# Mutating a minibinder against a Tenacibaculum protein

The target is a fibronectin type III domain-containing protein from Tenacibaculum ovolyticum.

Target sequence: MKKIFYLFIFILSISCSNNSEELTDPKDNGGDSVIITDNSSGSTTCHKPHNLEVQNPTTNSTTCTWGDNNNSQLFNIEYGIRGFTLGNGTRVSAGSRYKEITGLNNSTEYDFYVRANCGGDLYSEWQGPHSFVTN

Starting binder sequence: DMSFRELMKDKEMRKFFIEYIEKAKKEKISEKELEKIKKKWIKLLKKKKKKLSDELFEDLIDLAETLNKKDAYRFMKNLEDFIYNN

Folding the sequences together gives this model.
Amino acid sequence: MKKIFYLFIFILSISCSNNSEELTDPKDNGGDSVIITDNSSGSTTCHKPHNLEVQNPTTNSTTCTWGDNNNSQLFNIEYGIRGFTLGNGTRVSAGSRYKEITGLNNSTEYDFYVRANCGGDLYSEWQGPHSFVTN
Amino acid sequence: DMSFRELMKDKEMRKFFIEYIEKAKKEKISEKELEKIKKKWIKLLKKKKKKLSDELFEDLIDLAETLNKKDAYRFMKNLEDFIYNN
């Protein structure tokens, strides 16, 4: 019934672990977080994203990826020319642990930052900058 | 102000997302149909604007405007467990 449409979601479900470099790169990651505070209402538990990366850059786009320890479903990304001041860039939202950014200039260096929304007005600190270059 | 999770429990929002999920289970959503769905979502968000912080409202409008077909399917699947377990 849900088979056809879960193709990408199935990959994403499996990828939840992958996007974190789930191979336990940081040992701590495995023990710490899960615990206890998965109810996202644990007041000081809105952790900033980690392992910011880019994939598949083109002349005018890239896909930003990151890890998340909050089980968040909403993120803010802000990007701009390398060296831009956070607050002065272009903001976009993501509903997953990745976002494709388009409309970029070719052969241009950019930075991006990411933060998680953990519910209500509770946002993590921003993580970044992470630099990348378009083709 | 409503949190993102509280908004997903809103009666009109749940009805909207259930309707989209059920349609997506039956067939692939065309680009034209996705644009109609996104316009419906934006209209519903504007209706709820008063209950949302300015920041959350802007974030959700941007999400709705920039979702492509791949991202929309993923977002919908992530909401499915929440909708059916509540």

All structures and effects on binding described here are computed, not measured in an experiment.

## 1. What do the binder mutations A to L at position 24 and E to D at position 55 do?

Predicted binding is essentially unchanged, so the starting design remains the reference, the best design so far on which each round builds. Position 24, in helix 2, has no lasting target contact either way. In helix 4, the shorter D55 loses a salt bridge to target R115, but new contacts from binder N78 and F82 in a shifted pose may compensate.

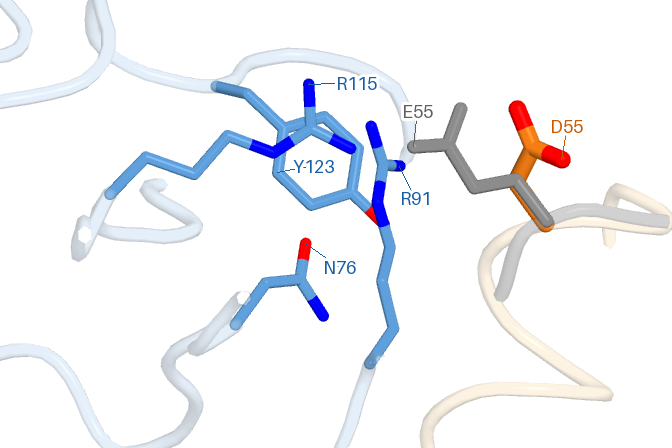
E to D at position 55, with the old side chain gray, the new one orange, and target residues including R115 and Y123 blue. Each close-up shows one of several predicted models, with close polar atoms joined by dashes; the description keeps to bonds found in a majority of the models.

## 2. What about R to Q at position 5 with L to Y at position 60?

The pair is predicted to be tolerated, with no gain, and is not kept. In helix 1, Q5 loses a hydrogen bond to the backbone of target N71. In helix 4, Y60 rests against target L74 as leucine did, suggesting that either side chain can cover this hydrophobic spot.

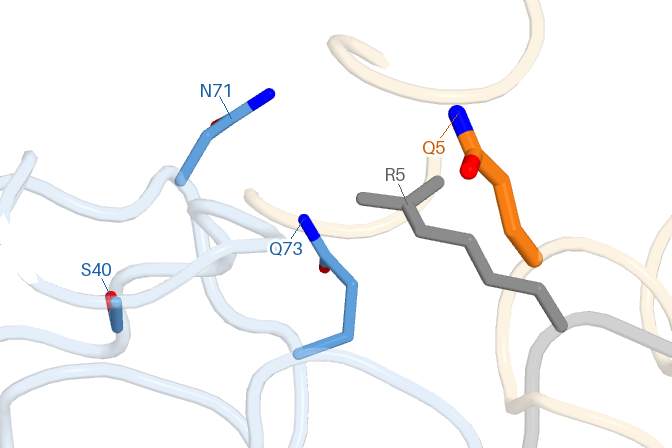
R to Q at position 5, with target S40, N71 and Q73.

## 3. How do K to G at position 50 and L to F at position 56 fare?

Predicted binding stays about the same, and the reference stands. Position 50, in helix 3, is off the interface. The larger F56 in helix 4 lies against target L74, N117 and G120, but binder L60 loses its contact with target L74, so one contact may simply replace another.

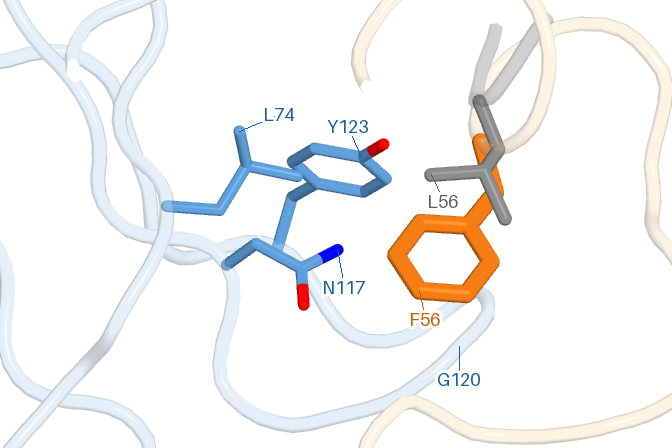
L to F at position 56, with target L74, N117, G120 and Y123.

## 4. What follows from D to E at position 71 and Y to E at position 73?

These helix 5 mutations are predicted to strengthen binding greatly, and both enter the reference. Binder D71 touched and hydrogen-bonded to target Y98. The longer E71 lies along target Y98 and K99, forming a salt bridge with K99 and a hydrogen bond to the E100 backbone. Binder E73 gives up the tyrosine's contact with target F5. The extra reach at position 71 is the likely benefit, although neither mutation is tested alone.

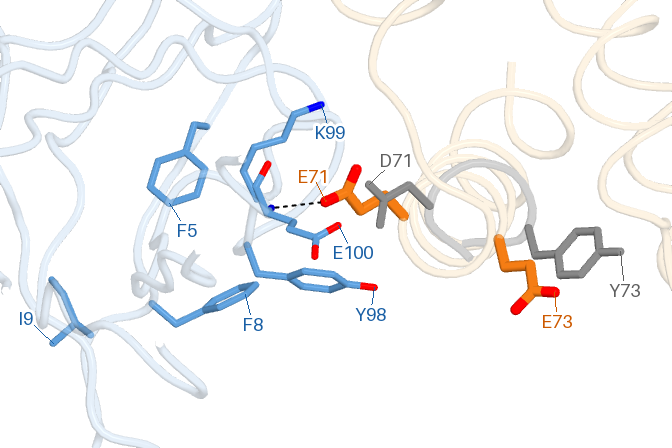
D to E at position 71 and Y to E at position 73, with target F5, Y98, K99 and E100.

## 5. What happens with K to G at position 9, T to R at position 66 and R to Q at position 74?

Predicted binding is sharply reduced, and the mutations are dropped. In helix 4, R66 touches target V92 but loses threonine's hydrogen bond to target K99. In helix 5, Q74 keeps target Y98 and lets go of S96. Position 9 has no lasting contact, though glycine could destabilize helix 1.

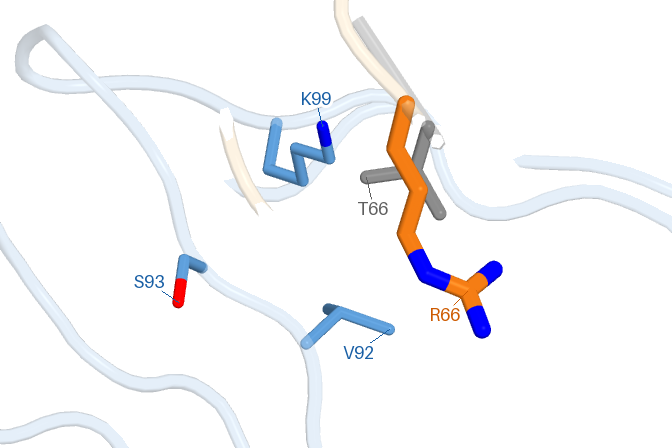
T to R at position 66, with target V92, S93 and K99.

## 6. How does helix 4 take L to R at position 56 and D to M at position 62?

The pair is computed to be unfavorable and is set aside. Binder M62 still touches target V92, but its side chain cannot reproduce aspartate's hydrogen bond to the target S93 backbone. Binder R56 only grazes the surface and brings a charge near hydrophobic target L74, which may add to the cost.

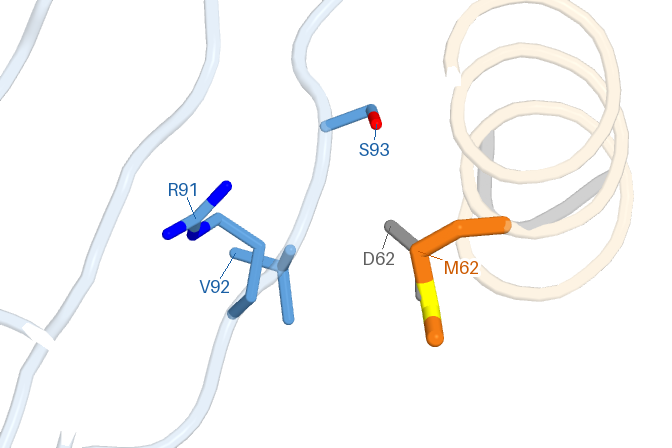
D to M at position 62, with the old binder overlaid on the new pose beside target R91, V92 and S93.

## 7. What comes of R to K at position 5, L to M at position 67 and L to I at position 79?

Predicted binding is improved, and all three join the reference. In helix 1, K5 brushes target Q73 and C118, while loop residue M67 only skims target K99, as leucine did. In helix 5, I79 loses contact with target Q73. These contacts do not explain the gain, though the shifted pose brings binder K70 against target Y98.

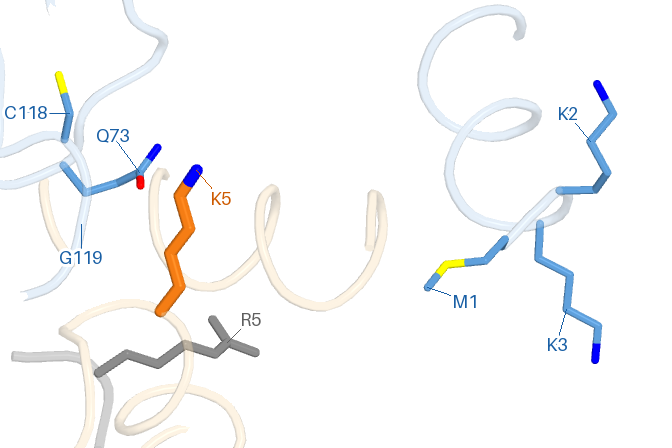
R to K at position 5, with target residues including Q73, C118 and G119.

## 8. What about L to V at position 63, K to R at position 70 and F to Y at position 75?

Together they are predicted to weaken binding and are not kept. In helix 4, V63 still covers target S93, A94 and G95. In helix 5, Y75 stays on target G95, while R70 keeps a backbone hydrogen bond to target Y98 but no longer packs there. Binder D59 and N78 lose hydrogen bonds to target S93 and G95, suggesting that even similar side chains can disturb this fit.

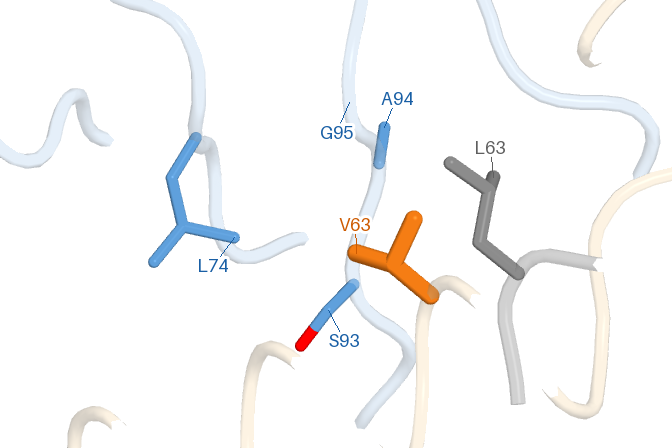
L to V at position 63, with target L74, S93, A94 and G95.

## 9. What do M to I at position 8, E to D at position 33 and K to E at position 40 do?

This round is computed to be about neutral, so the reference stays. Binder I8, in helix 1, just grazes target Q73. Positions 33 and 40, in helix 3, make no lasting target contact, which probably explains their tolerance.

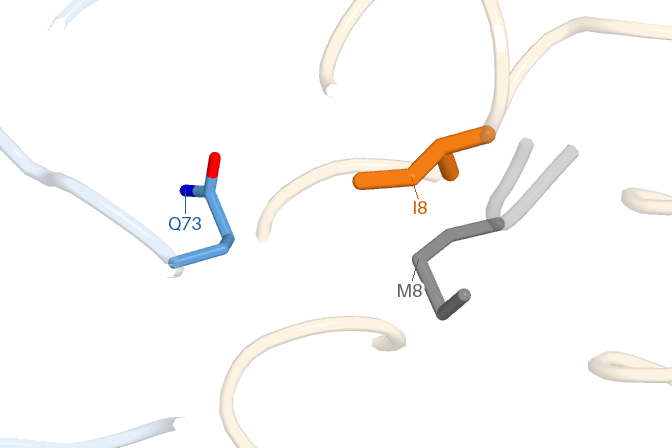
M to I at position 8, with target Q73.

## 10. How do L to F at position 63, F to T at position 75 and I to M at position 83 fare?

They are predicted to be severely damaging and are discarded. No reliable bound structure emerges, so the new contacts are unknown. In the reference, binder L63 and F75 both meet target G95, while I83 in helix 5 is off the interface. A ring at 63 may crowd this patch, and threonine at 75 may leave it uncovered.

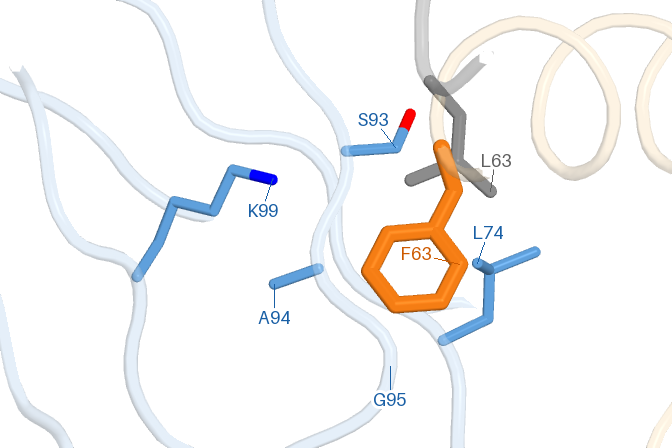
L to F at position 63, with target residues including S93, A94 and G95.

## 11. What happens with D to M at position 59, L to I at position 63 and N to E at position 85?

Predicted binding is reduced, and the reference holds. In helix 4, D59 hydrogen-bonded to target N76, S93 and Y123, whereas M59 only leans on target L74 and Y123. Nonpolar contact seems a poor substitute here. Binder I63 keeps leucine's partners, and E85 in helix 5 loses a faint contact with target F5.

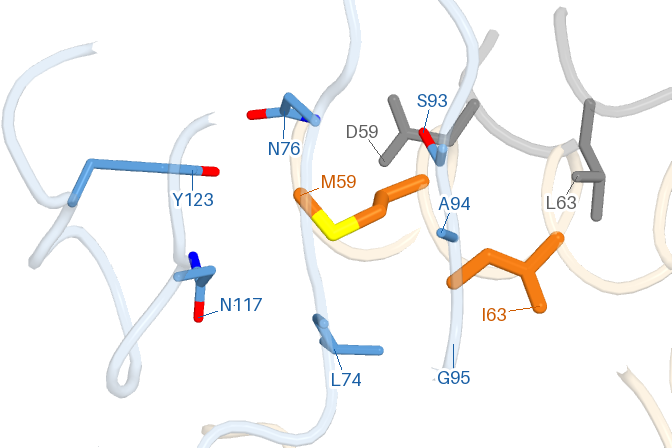
D to M at position 59 and L to I at position 63, with target L74, N76, S93 to G95 and Y123.

## 12. What follows from D to Q at position 62 and N to H at position 68?

The pair is computed to be highly unfavorable and is dropped. Binder Q62 hydrogen-bonds to the backbone of target R91 in place of S93. In the loop between helices 4 and 5, H68 loses asparagine's hydrogen bond to target E100, and binder E71 loses its bond there too. The short polar originals may be better spaced for these target strands.

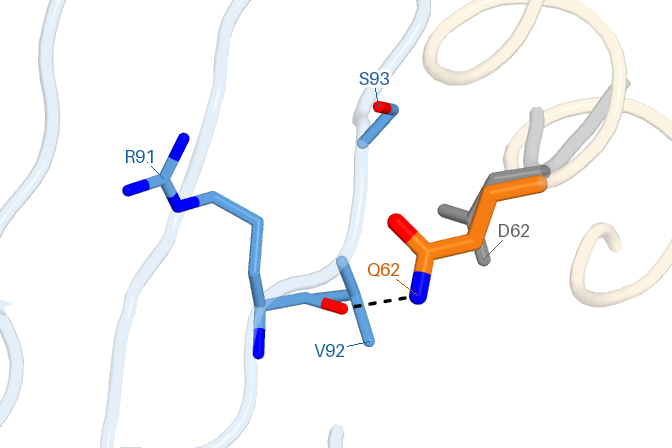
D to Q at position 62, with target R91, V92 and S93.

## 13. What about E to I at position 55 with L to I at position 63?

Predicted binding falls steeply, with no dependable pose, and neither is kept. Isoleucine cannot form binder E55's salt bridge to target R115, yet losing that bridge was tolerated in round 1. Two beta-branched residues may instead strain helix 4, including where it crosses target S93 to G95.

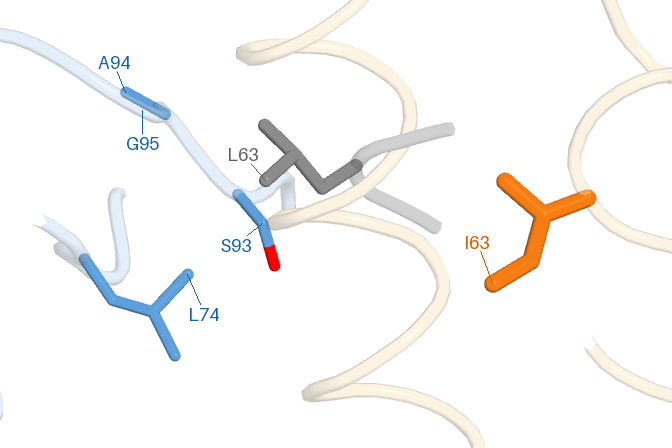
L to I at position 63, overlaid on the reference pose with target L74, S93, A94 and G95.

## 14. What do D to S at position 62 and E to I at position 71 do?

They are predicted to weaken binding greatly and are rejected. The binder cannot be placed with confidence. Isoleucine removes the charge that paired with target K99, and serine may be too short to reach target S93 as aspartate did.

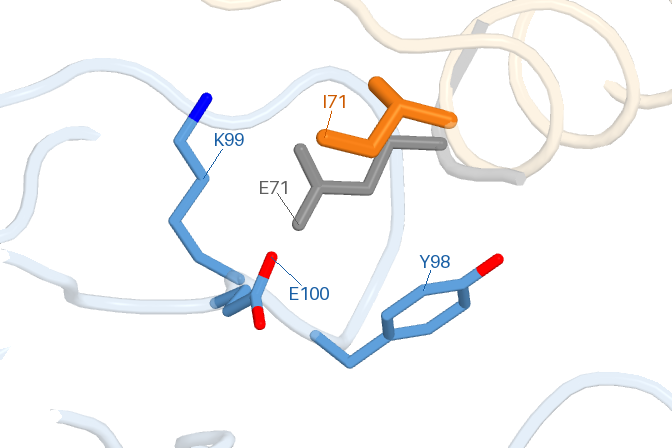
E to I at position 71, overlaid on the reference pose with target Y98, K99 and E100.

## 15. How do N to R at position 68, F to H at position 75 and Y to F at position 84 fare?

The set is predicted to be very damaging and is left behind. Binder R68 loses the hydrogen bond to target E100. Binder H75 gains one to the target G95 backbone, but is more polar than phenylalanine and may cover that spot less well. Position 84, in helix 5, stays off the interface.

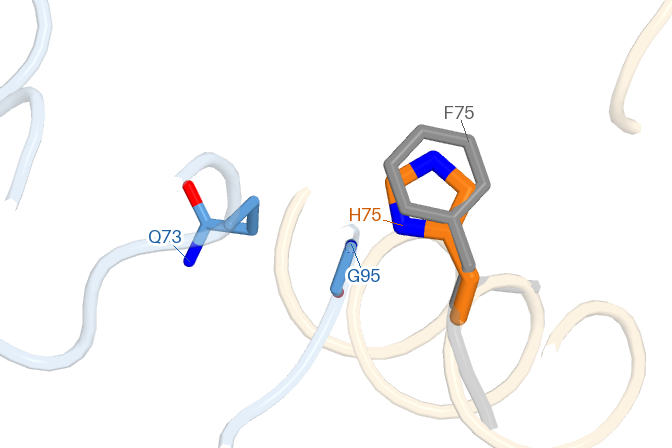
F to H at position 75, with the old binder overlaid on the new pose beside target Q73 and G95.

## 16. What comes of Y to K at position 20, K to E at position 40 and Y to E at position 84?

The combination is predicted to be advantageous and becomes the reference. These positions, in helices 2, 3 and 5, have no lasting target contact before or after, and binder E55 and D59 lose their contacts with target Y123 as the pose shifts. The contacts do not account for the gain, which might arise within the binder's own fold.

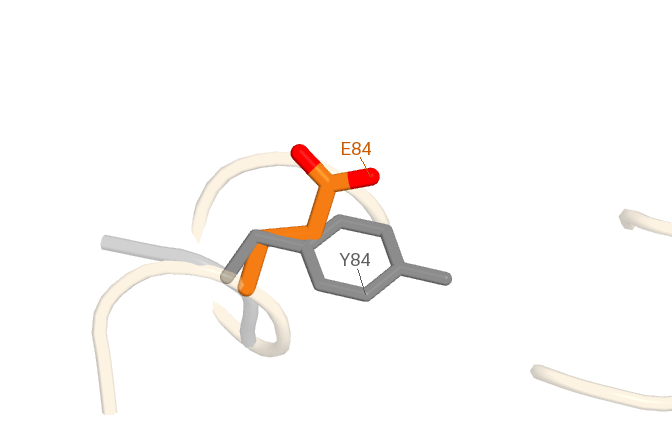
Y to E at position 84, with the old binder overlaid on the new pose and no target residue near enough to draw.

## 17. What happens with L to S at position 63, E to H at position 71 and R to N at position 74?

Predicted binding is greatly reduced, no trustworthy pose remains, and the reference is retained. The original side chains covered target S93 to S96, Y98 and K99. Their replacements probably sacrifice both packing and the salt bridge, though their separate costs are unknown.

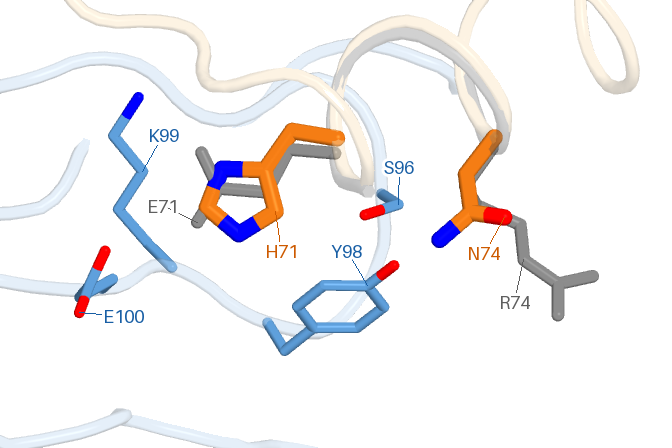
E to H at position 71 and R to N at position 74, overlaid on the reference pose with target S96, Y98, K99 and E100.

## 18. What about F to R at position 4 with E to Q at position 71?

This pair is computed to be strongly unfavorable and is not adopted; its pose is uncertain. In helix 1, F4 rested on target Q73 and L74, where a charged arginine may fit poorly. Binder Q71 retains glutamate's length but lacks the charge to pair with target K99.

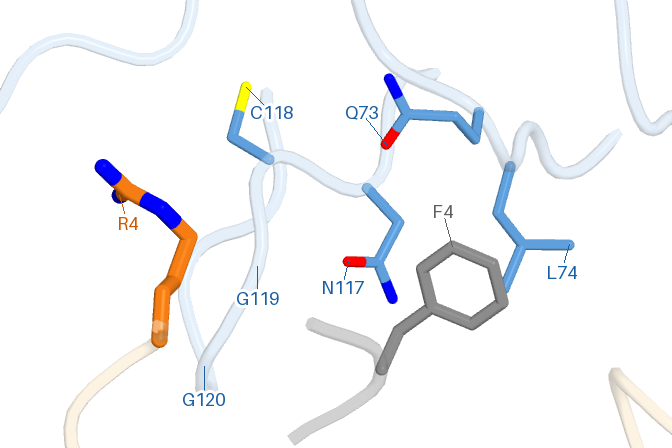
F to R at position 4, overlaid on the reference pose with target Q73, L74 and N117 to G120.

## 19. What follows from E to Q at position 58, D to T at position 59 and N to V at position 68?

They are predicted to weaken binding substantially and are dropped. In helix 4, position 58 has no lasting contact, and T59 preserves the hydrogen bonds to target N76 and S93. Binder V68 loses the bond to target E100. That loss is a plausible cause, shared with rounds 12 and 15, but is never isolated.

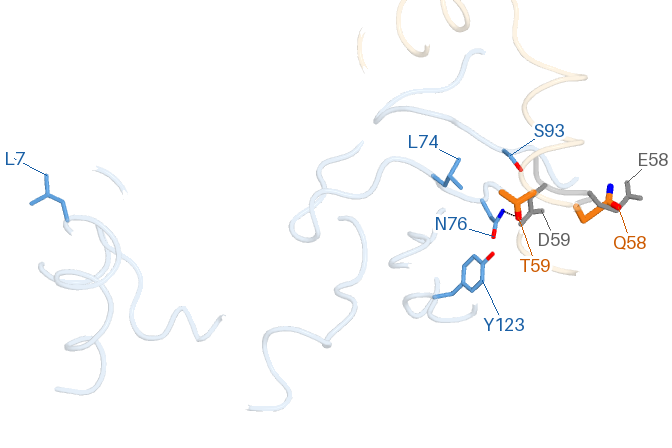
D to T at position 59 and E to Q at position 58, with target L74, N76, S93 and Y123.

## Which design comes out best, and what does this target want?

The round 16 design is best overall, with predicted binding far stronger than at the start. It carries the mutations of rounds 4, 7 and 16.

Final binder sequence: DMSFKELMKDKEMRKFFIEKIEKAKKEKISEKELEKIKKEWIKLLKKKKKKLSDELFEDLIDLAETMNKKEAERFMKNIEDFIENN

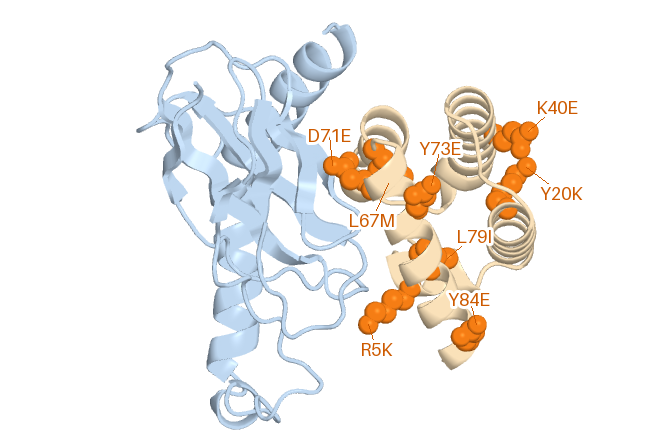
The final complex, with the target pale blue, the binder pale orange and side chains that differ from the start as orange spheres.

The predictions favor a binder whose helices 4 and 5 lie along target V92 to E100. Because mutations always come in groups, the preferences at single positions are inferences.

At the center, the predictions favor hydrophobic L63 and F75 over the small target residues S93 to G95, with binder F4 and L60 on target L74. Around them, they favor polar side chains of suitable reach: glutamate at 71 for target K99, asparagine at 68 for target E100, aspartate at 62 for target S93, and a small hydrogen-bonding residue at 59 for target N76. Binder T66 and R74 add contacts along the same stretch, while the salt bridge from binder E55 to target R115 appears less essential.

Aromatic residues at binder positions 56 and 60 seem tolerated, and positions off the interface can also matter. The predictions argue against removing the charge at 71, reshaping the hydrophobic pair at 63 and 75, or giving up the hydrogen bonds made by D62 and N68.